The target is ribonuclease VapC from Nocardioides.

Target sequence: MYTAYVDSSLLVKVMLEEVESAAVREWVSGNIVLVSSRLLEAEMRRVAARSGIPQADASEALSYVNLVDVPPSAYFGAGIHPDPDLRTLDALHVTVATMIGVDAIATYDVKMAATANAVGLAVITPS

Starting binder sequence: KELEYLLEFAKKYPNNKLARIYLKLFEKSNASIEDFILFAESSKAFIEDVIPDEETKKERKELLDALIEFLKKKREEEKKQ

Every structure and binding effect described here is a computational prediction rather than a measurement.

## Round 1: Positions 38, 43, 47 and 51

Here's the takeaway for L38->F/S43->Q/I47->N/I51->F: predicted binding deteriorates. In the parent (the best design so far), S43 of helix 3 rests against target M99, I47 and loop residue I51 meet target I100, and L38 grazes target S73. The variant has no reliable placement and is dropped. Polar amides beside a hydrophobic patch may be costly, but the added aromatic bulk could also be responsible.

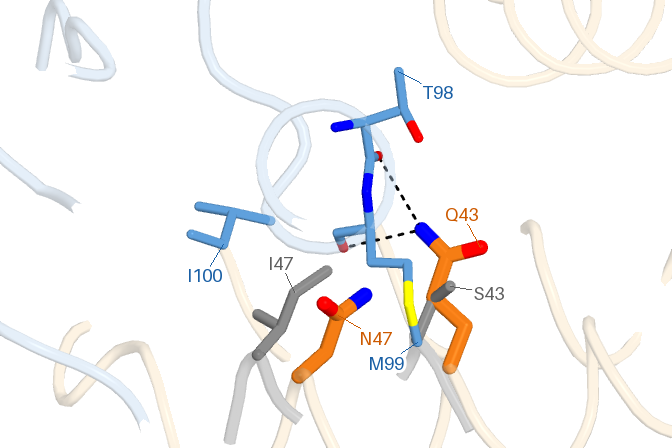
S43->Q and I47->N near target T98, M99 and I100, with old side chains gray, new ones orange and target residues blue. Here and below, any dashes link polar atoms that lie close in one sampled model; only those that persist from model to model count as bonds in the text.

## Round 2: Position 53

When introduced into this binder, D53->S has essentially no effect on predicted binding. The loop aspartate lies against target M1, which the shorter serine hardly reaches, and binder R60 loses its packing with target T3. Neither that contact with M1 nor the negative charge seems essential. The parent stays.

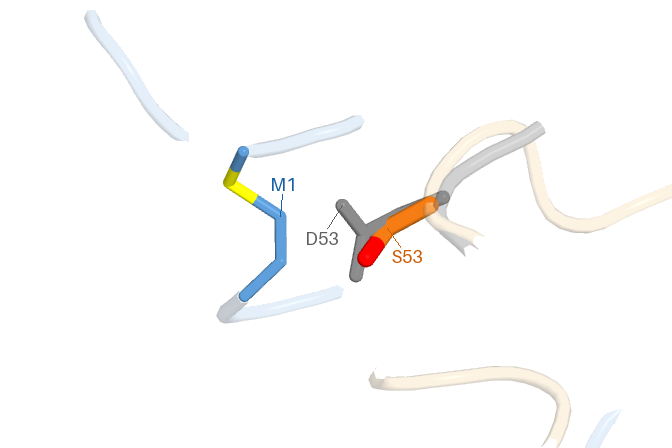
D53->S beside target M1.

## Round 3: Position 51

With I51->V, the binder is predicted to perform like the parent, which is kept. Shortening this loop side chain leaves only a faint touch on target I100. Binder I21 and Y22 gain contacts with target L121 and T98, while K28, S29 and R60 each give up an interaction. These shifts may roughly cancel.

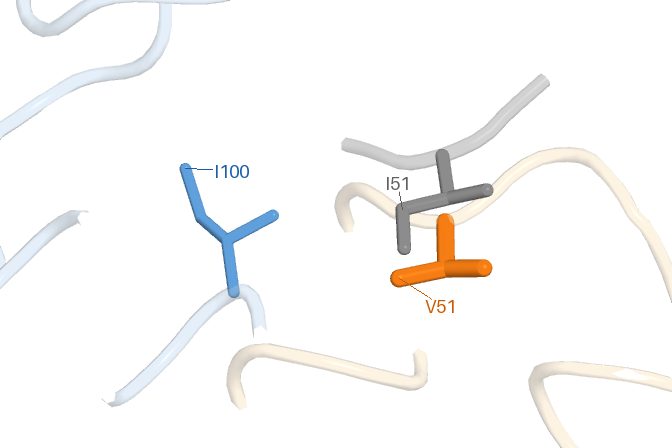
I51->V beside target I100.

## Round 4: Position 56

The takeaway for T56->S is that predicted binding holds steady. Both side chains carry a hydroxyl, and this helix 4 position keeps its hydrogen bond to the backbone of target M1. The threonine methyl appears dispensable, although binder R60 again loses its packing with target T3. The parent is unchanged.

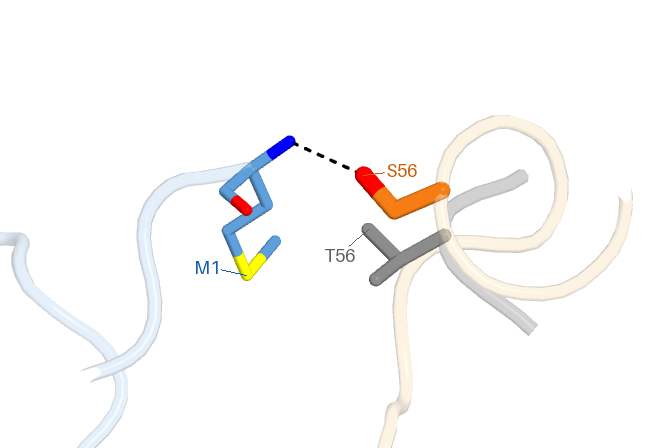
T56->S beside target M1.

## Round 5: Position 46

In this binder, F46->H is predicted to impair binding. The phenylalanine on helix 3 sits among target V68, P71, V96, M99 and I100, all nonpolar. With histidine, no dependable complex emerges, probably because its ring nitrogens need hydrogen-bond partners that these side chains cannot supply. F46 stays.

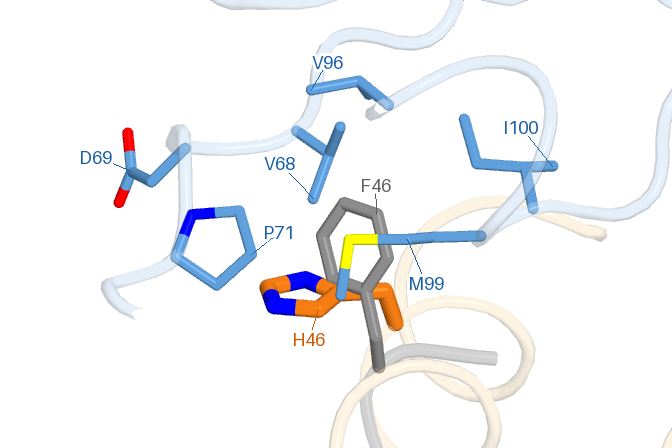
F46->H among target V68, P71, V96, M99 and I100.

## Round 6: Position 39

With F39->D, the binder underperforms the parent in the prediction. F39, also on helix 3, covers target T95 and M99. Aspartate removes that broad nonpolar surface and brings a charge toward the methionine, which may explain why the binder's position becomes uncertain. The substitution is discarded.

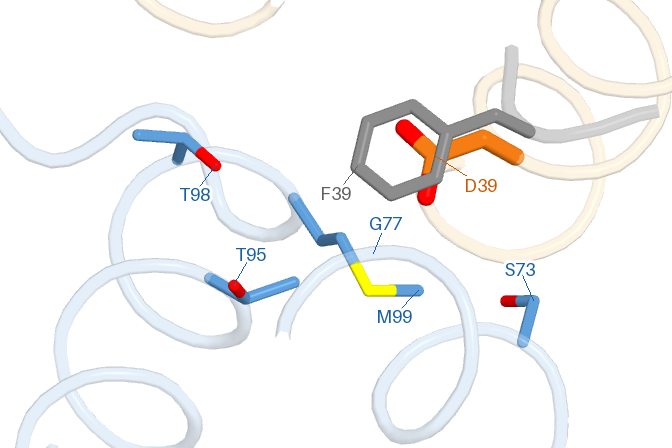
F39->D near target S73, T95 and M99.

## Round 7: Position 38

Here's the takeaway for L38->I: computed binding stays level. Either isomer only brushes target S73, though neighboring binder F39 now contacts that serine. This helix 3 position appears too peripheral for the branching to matter. The parent is retained.

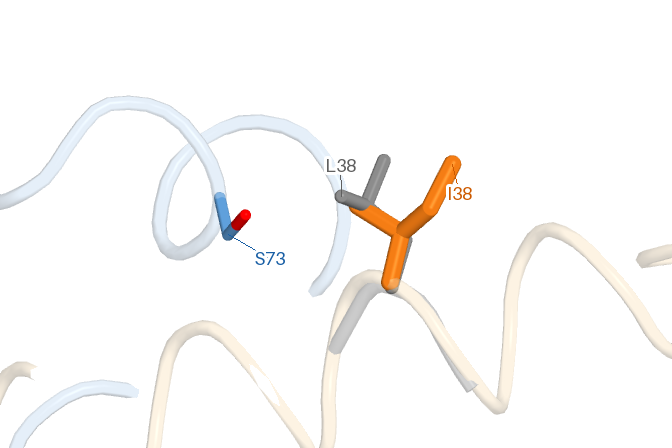
L38->I beside target S73.

## Round 8: Position 31

Introducing A31->L leaves predicted binding about the same. The loop alanine skims target F76 and I80, whereas leucine reaches target P82 in a shifted pose. Binder I21 and L25 gain contacts, but F26 and S29 leave target I80 and K28 leaves P82. The extra bulk seems merely to trade contacts, and it is not adopted.

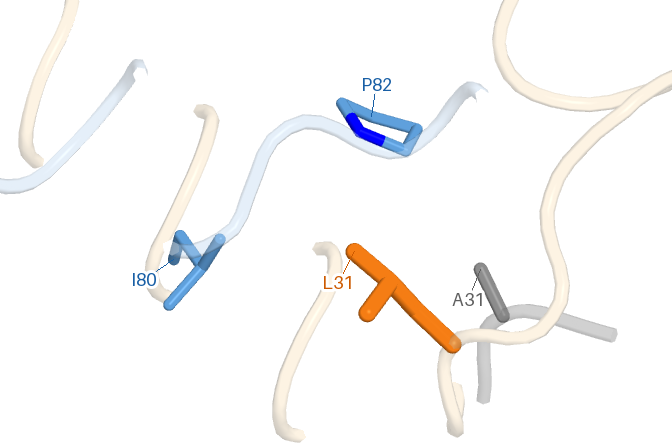
A31->L near target I80 and P82, with the old binder laid onto the new pose.

## Round 9: Position 39

Carrying F39->V, the binder is predicted to fall behind the parent. No trustworthy pose is found once the ring against target T95 and M99 is gone. Since nonpolar valine suffers as aspartate does, the position probably needs size and reach as well as hydrophobicity. F39 stays.

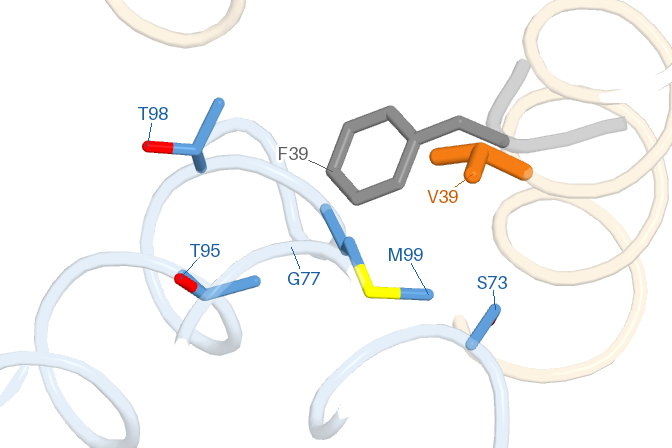
F39->V near target S73, T95 and M99.

## Round 10: Position 46

The takeaway for F46->L is a large improvement in predicted binding. Leucine keeps the contacts with target V68, P71, M99 and I100 and gives up V96. Elsewhere, binder F26 gains target F76, F39 gains target S73, and V50 gains target N66. A smaller side chain that, unlike histidine, stays fully nonpolar may let the binder settle more snugly. This design becomes the parent.

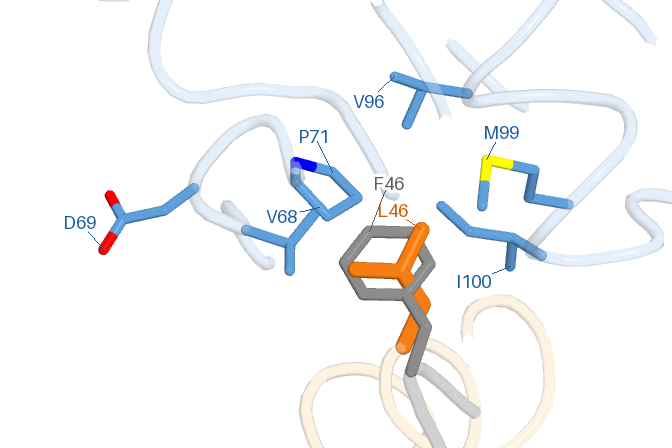
F46->L among target V68, P71, V96, M99 and I100.

## Round 11: Position 47

In the new parent, I47->V has no clear effect on predicted binding. Valine preserves the nonpolar contact between helix 3 and target I100, so the extra carbon of isoleucine seems unnecessary. Binder R60 loses its hydrogen bond to the backbone of that same target residue. The substitution is not taken forward here.

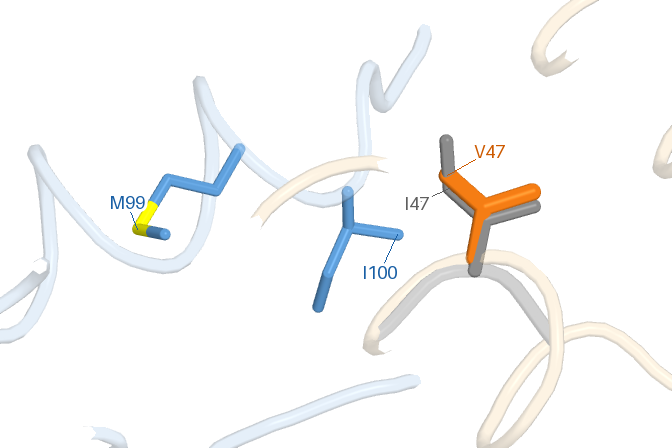
I47->V beside target M99 and I100.

## Round 12: Positions 42, 46, 47 and 50

With S42->D/L46->F/I47->V/V50->A, the binder is predicted to perform far below the parent. On helix 3, D42 hydrogen-bonds to target S73, which S42 only grazes, F46 regains target V96, and V47 stays against target I100. A50 keeps target V68 and I100 but loses V35 and trades packing with N66 for a backbone hydrogen bond.

Undoing the gain of round 10 probably contributes, though the other substitutions may share the cost. The new hydrogen bonds do not compensate, and the set is rejected.

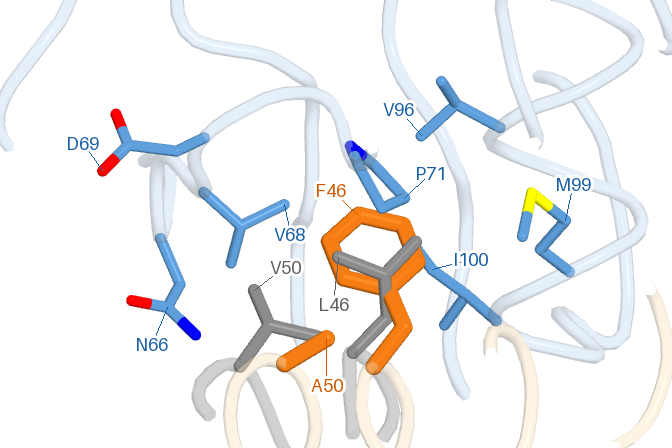
L46->F and V50->A near target N66, V68, P71, V96 and I100.

## Round 13: Position 50

Here's the takeaway for V50->F: predicted binding deteriorates sharply. The valine on helix 3 nestles among target V35, N66, V68 and I100. Phenylalanine keeps only V68 of these and adds target L67, while binder F26 and E27 lose target F76 and P82. The ring is probably too large for the valine's niche. V50 stays.

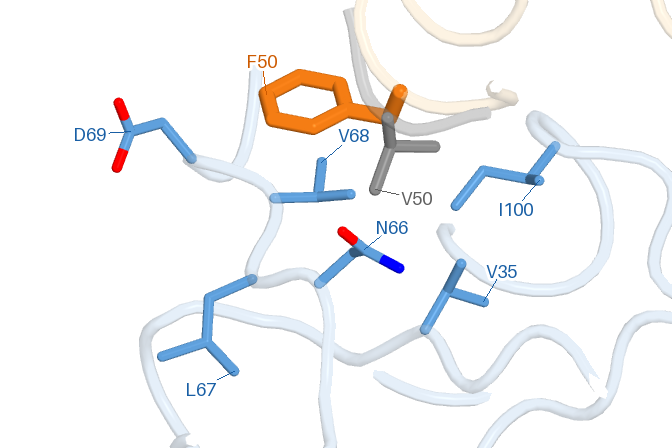
V50->F near target V35, N66, L67, V68 and I100.

## Round 14: Positions 21, 43, 46 and 60

When introduced together, I21->Y/S43->L/L46->W/R60->L severely impair predicted binding. In the parent, I21 meets target T98, S43 meets target M99, and L46 fills its nonpolar site. R60, on helix 4, hydrogen-bonds to target T3 and the backbone of I100 and G101, and forms a salt bridge with target D103.

The variant cannot be placed reliably and is dropped. Crowding by tryptophan and loss of the arginine's polar network are both plausible causes, but neither is isolated.

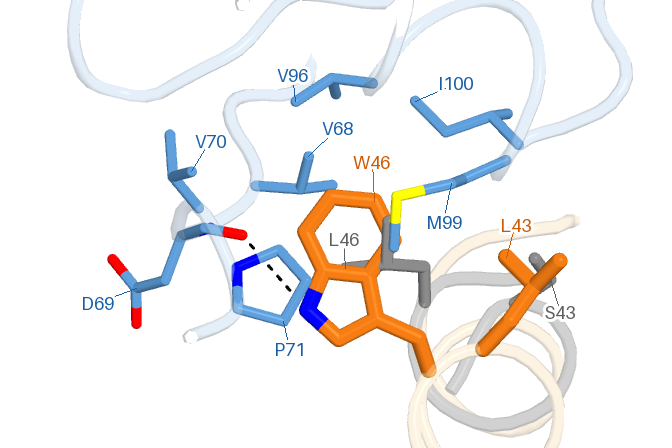
L46->W and S43->L near target V68, P71, V96, M99 and I100.

## Round 15: Positions 21, 25, 29 and 38

With I21->V/L25->F/S29->A/L38->E, the binder is predicted to outperform the parent. On helix 2, L25 only skims the target, whereas F25 lies against target G77, I80, H81, T95 and T98. V21 draws back from T98, loop residue A29 keeps the contact with I80, and E38 still just brushes target S73. Binder K17 gains a salt bridge with target D103, while F26 and F39 lose target F76 and S73.

The ring filling underused space is an appealing explanation, but it is not tested alone. All four substitutions enter the new parent.

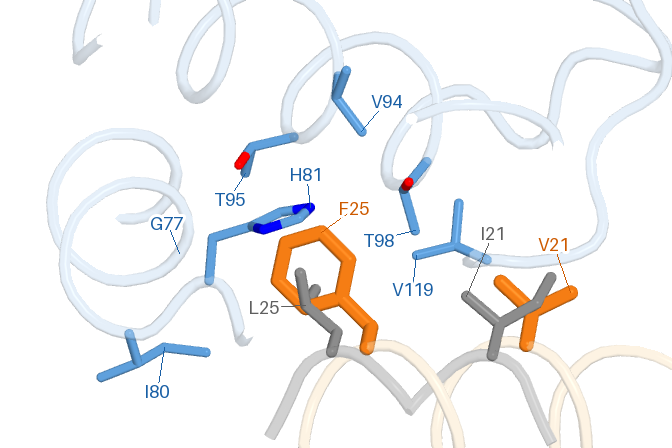
L25->F and I21->V near target G77, I80, H81, T95, T98 and V119.

## Round 16: Positions 26, 35, 52 and 53

The takeaway for F26->Y/D35->F/P52->Q/D53->M is a steep fall in predicted binding. Y26 on helix 2 loses target I80, and Q52 in the loop loses target V33. F35 on helix 3 meets target F76 just as the aspartate does, and M53 moves from target M1 to N66. Binder F25 also lets go of I80, despite some new contacts elsewhere.

Added polarity at two nonpolar contacts, or loss of the proline's rigidity, could contribute. The effects cannot be separated, and the parent stays.

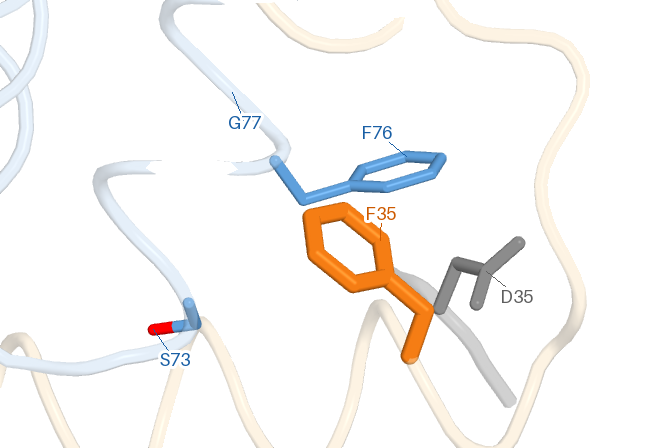
D35->F near target S73, F76 and G77.

## Round 17: Position 50

Introducing V50->R weakens predicted binding. Arginine keeps target V68 but loses V35, N66 and I100, and brings its positive charge close to target R38. Binder D49 also loses its contact with V68. As with phenylalanine, the side chain probably overfills a compact site, here with charge repulsion added. V50 is kept.

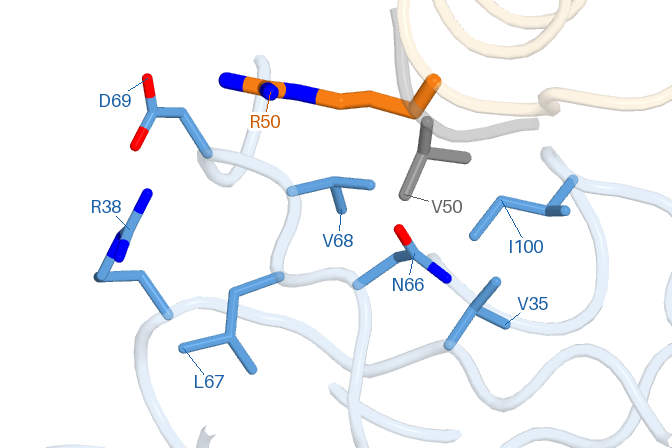
V50->R near target V35, R38, N66, V68 and I100.

## Round 18: Positions 24, 28, 51 and 60

With K24->L/K28->L/I51->V/R60->L, the binder is predicted to lag far behind the parent. The original lysines touch target V119 and P82, I51 meets target I100, and R60 ties into target T3, G101 and D103. The variant yields no credible pose and is discarded.

I51->V is neutral alone in round 3, and R60->L also appears in round 14. That casts suspicion on losing the arginine, whose polar bonds leucine cannot make, without clearing the lysine substitutions.

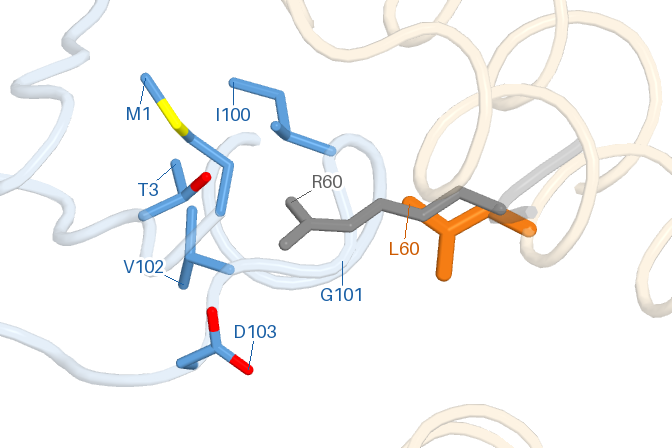
R60->L near target T3, I100, G101 and D103.

## Round 19: Position 47

Here's the takeaway for I47->V in the current parent: predicted binding improves. Valine sits against target I100 as isoleucine does, and binder K17 loses its salt bridge with target D103. The contacts do not explain the gain. The same substitution is neutral in round 11, so its value may depend on the changes from round 15. It is carried forward.

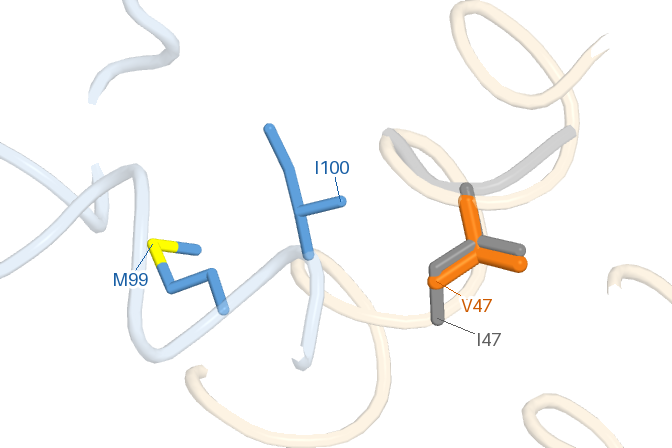
I47->V beside target M99 and I100.

## What the predictions favor

The best design combines I21->V/L25->F/S29->A/L38->E/F46->L/I47->V. Its modelled interface is confident, and it is predicted to bind far better than the starting binder.

Final binder sequence: KELEYLLEFAKKYPNNKLARVYLKFFEKANASIEDFIEFAESSKALVEDVIPDEETKKERKELLDALIEFLKKKREEEKKQ

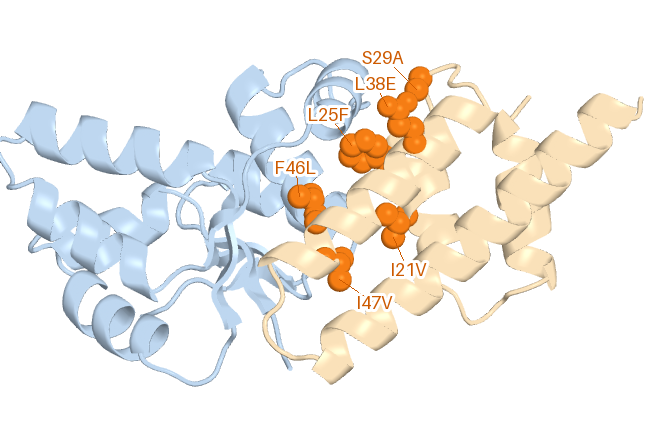
The whole final complex, with the target pale blue, the binder pale orange and side chains that differ from the start as orange spheres.

The predictions favor a nonpolar face on binder helix 3, sized to fit the patch around target V68, P71, M99 and I100. Position 46 does best with leucine, position 50 with compact valine, and position 47 with valine or, depending on context, isoleucine. Position 39 favors a large hydrophobic side chain such as phenylalanine over target T95 and M99.

On helix 2, F25 and F26 cover the region around target I80, while on helix 4, R60 supplies polar bonds around target T3, G101 and D103. All three look worth keeping, although the evidence comes only from combined substitutions. Binder positions 31, 38, 51, 53 and 56 tolerate the modest changes tried singly.

The predictions argue against polar or oversized side chains at 46, small or charged ones at 39, and bulk at 50, where a positive charge also meets target R38.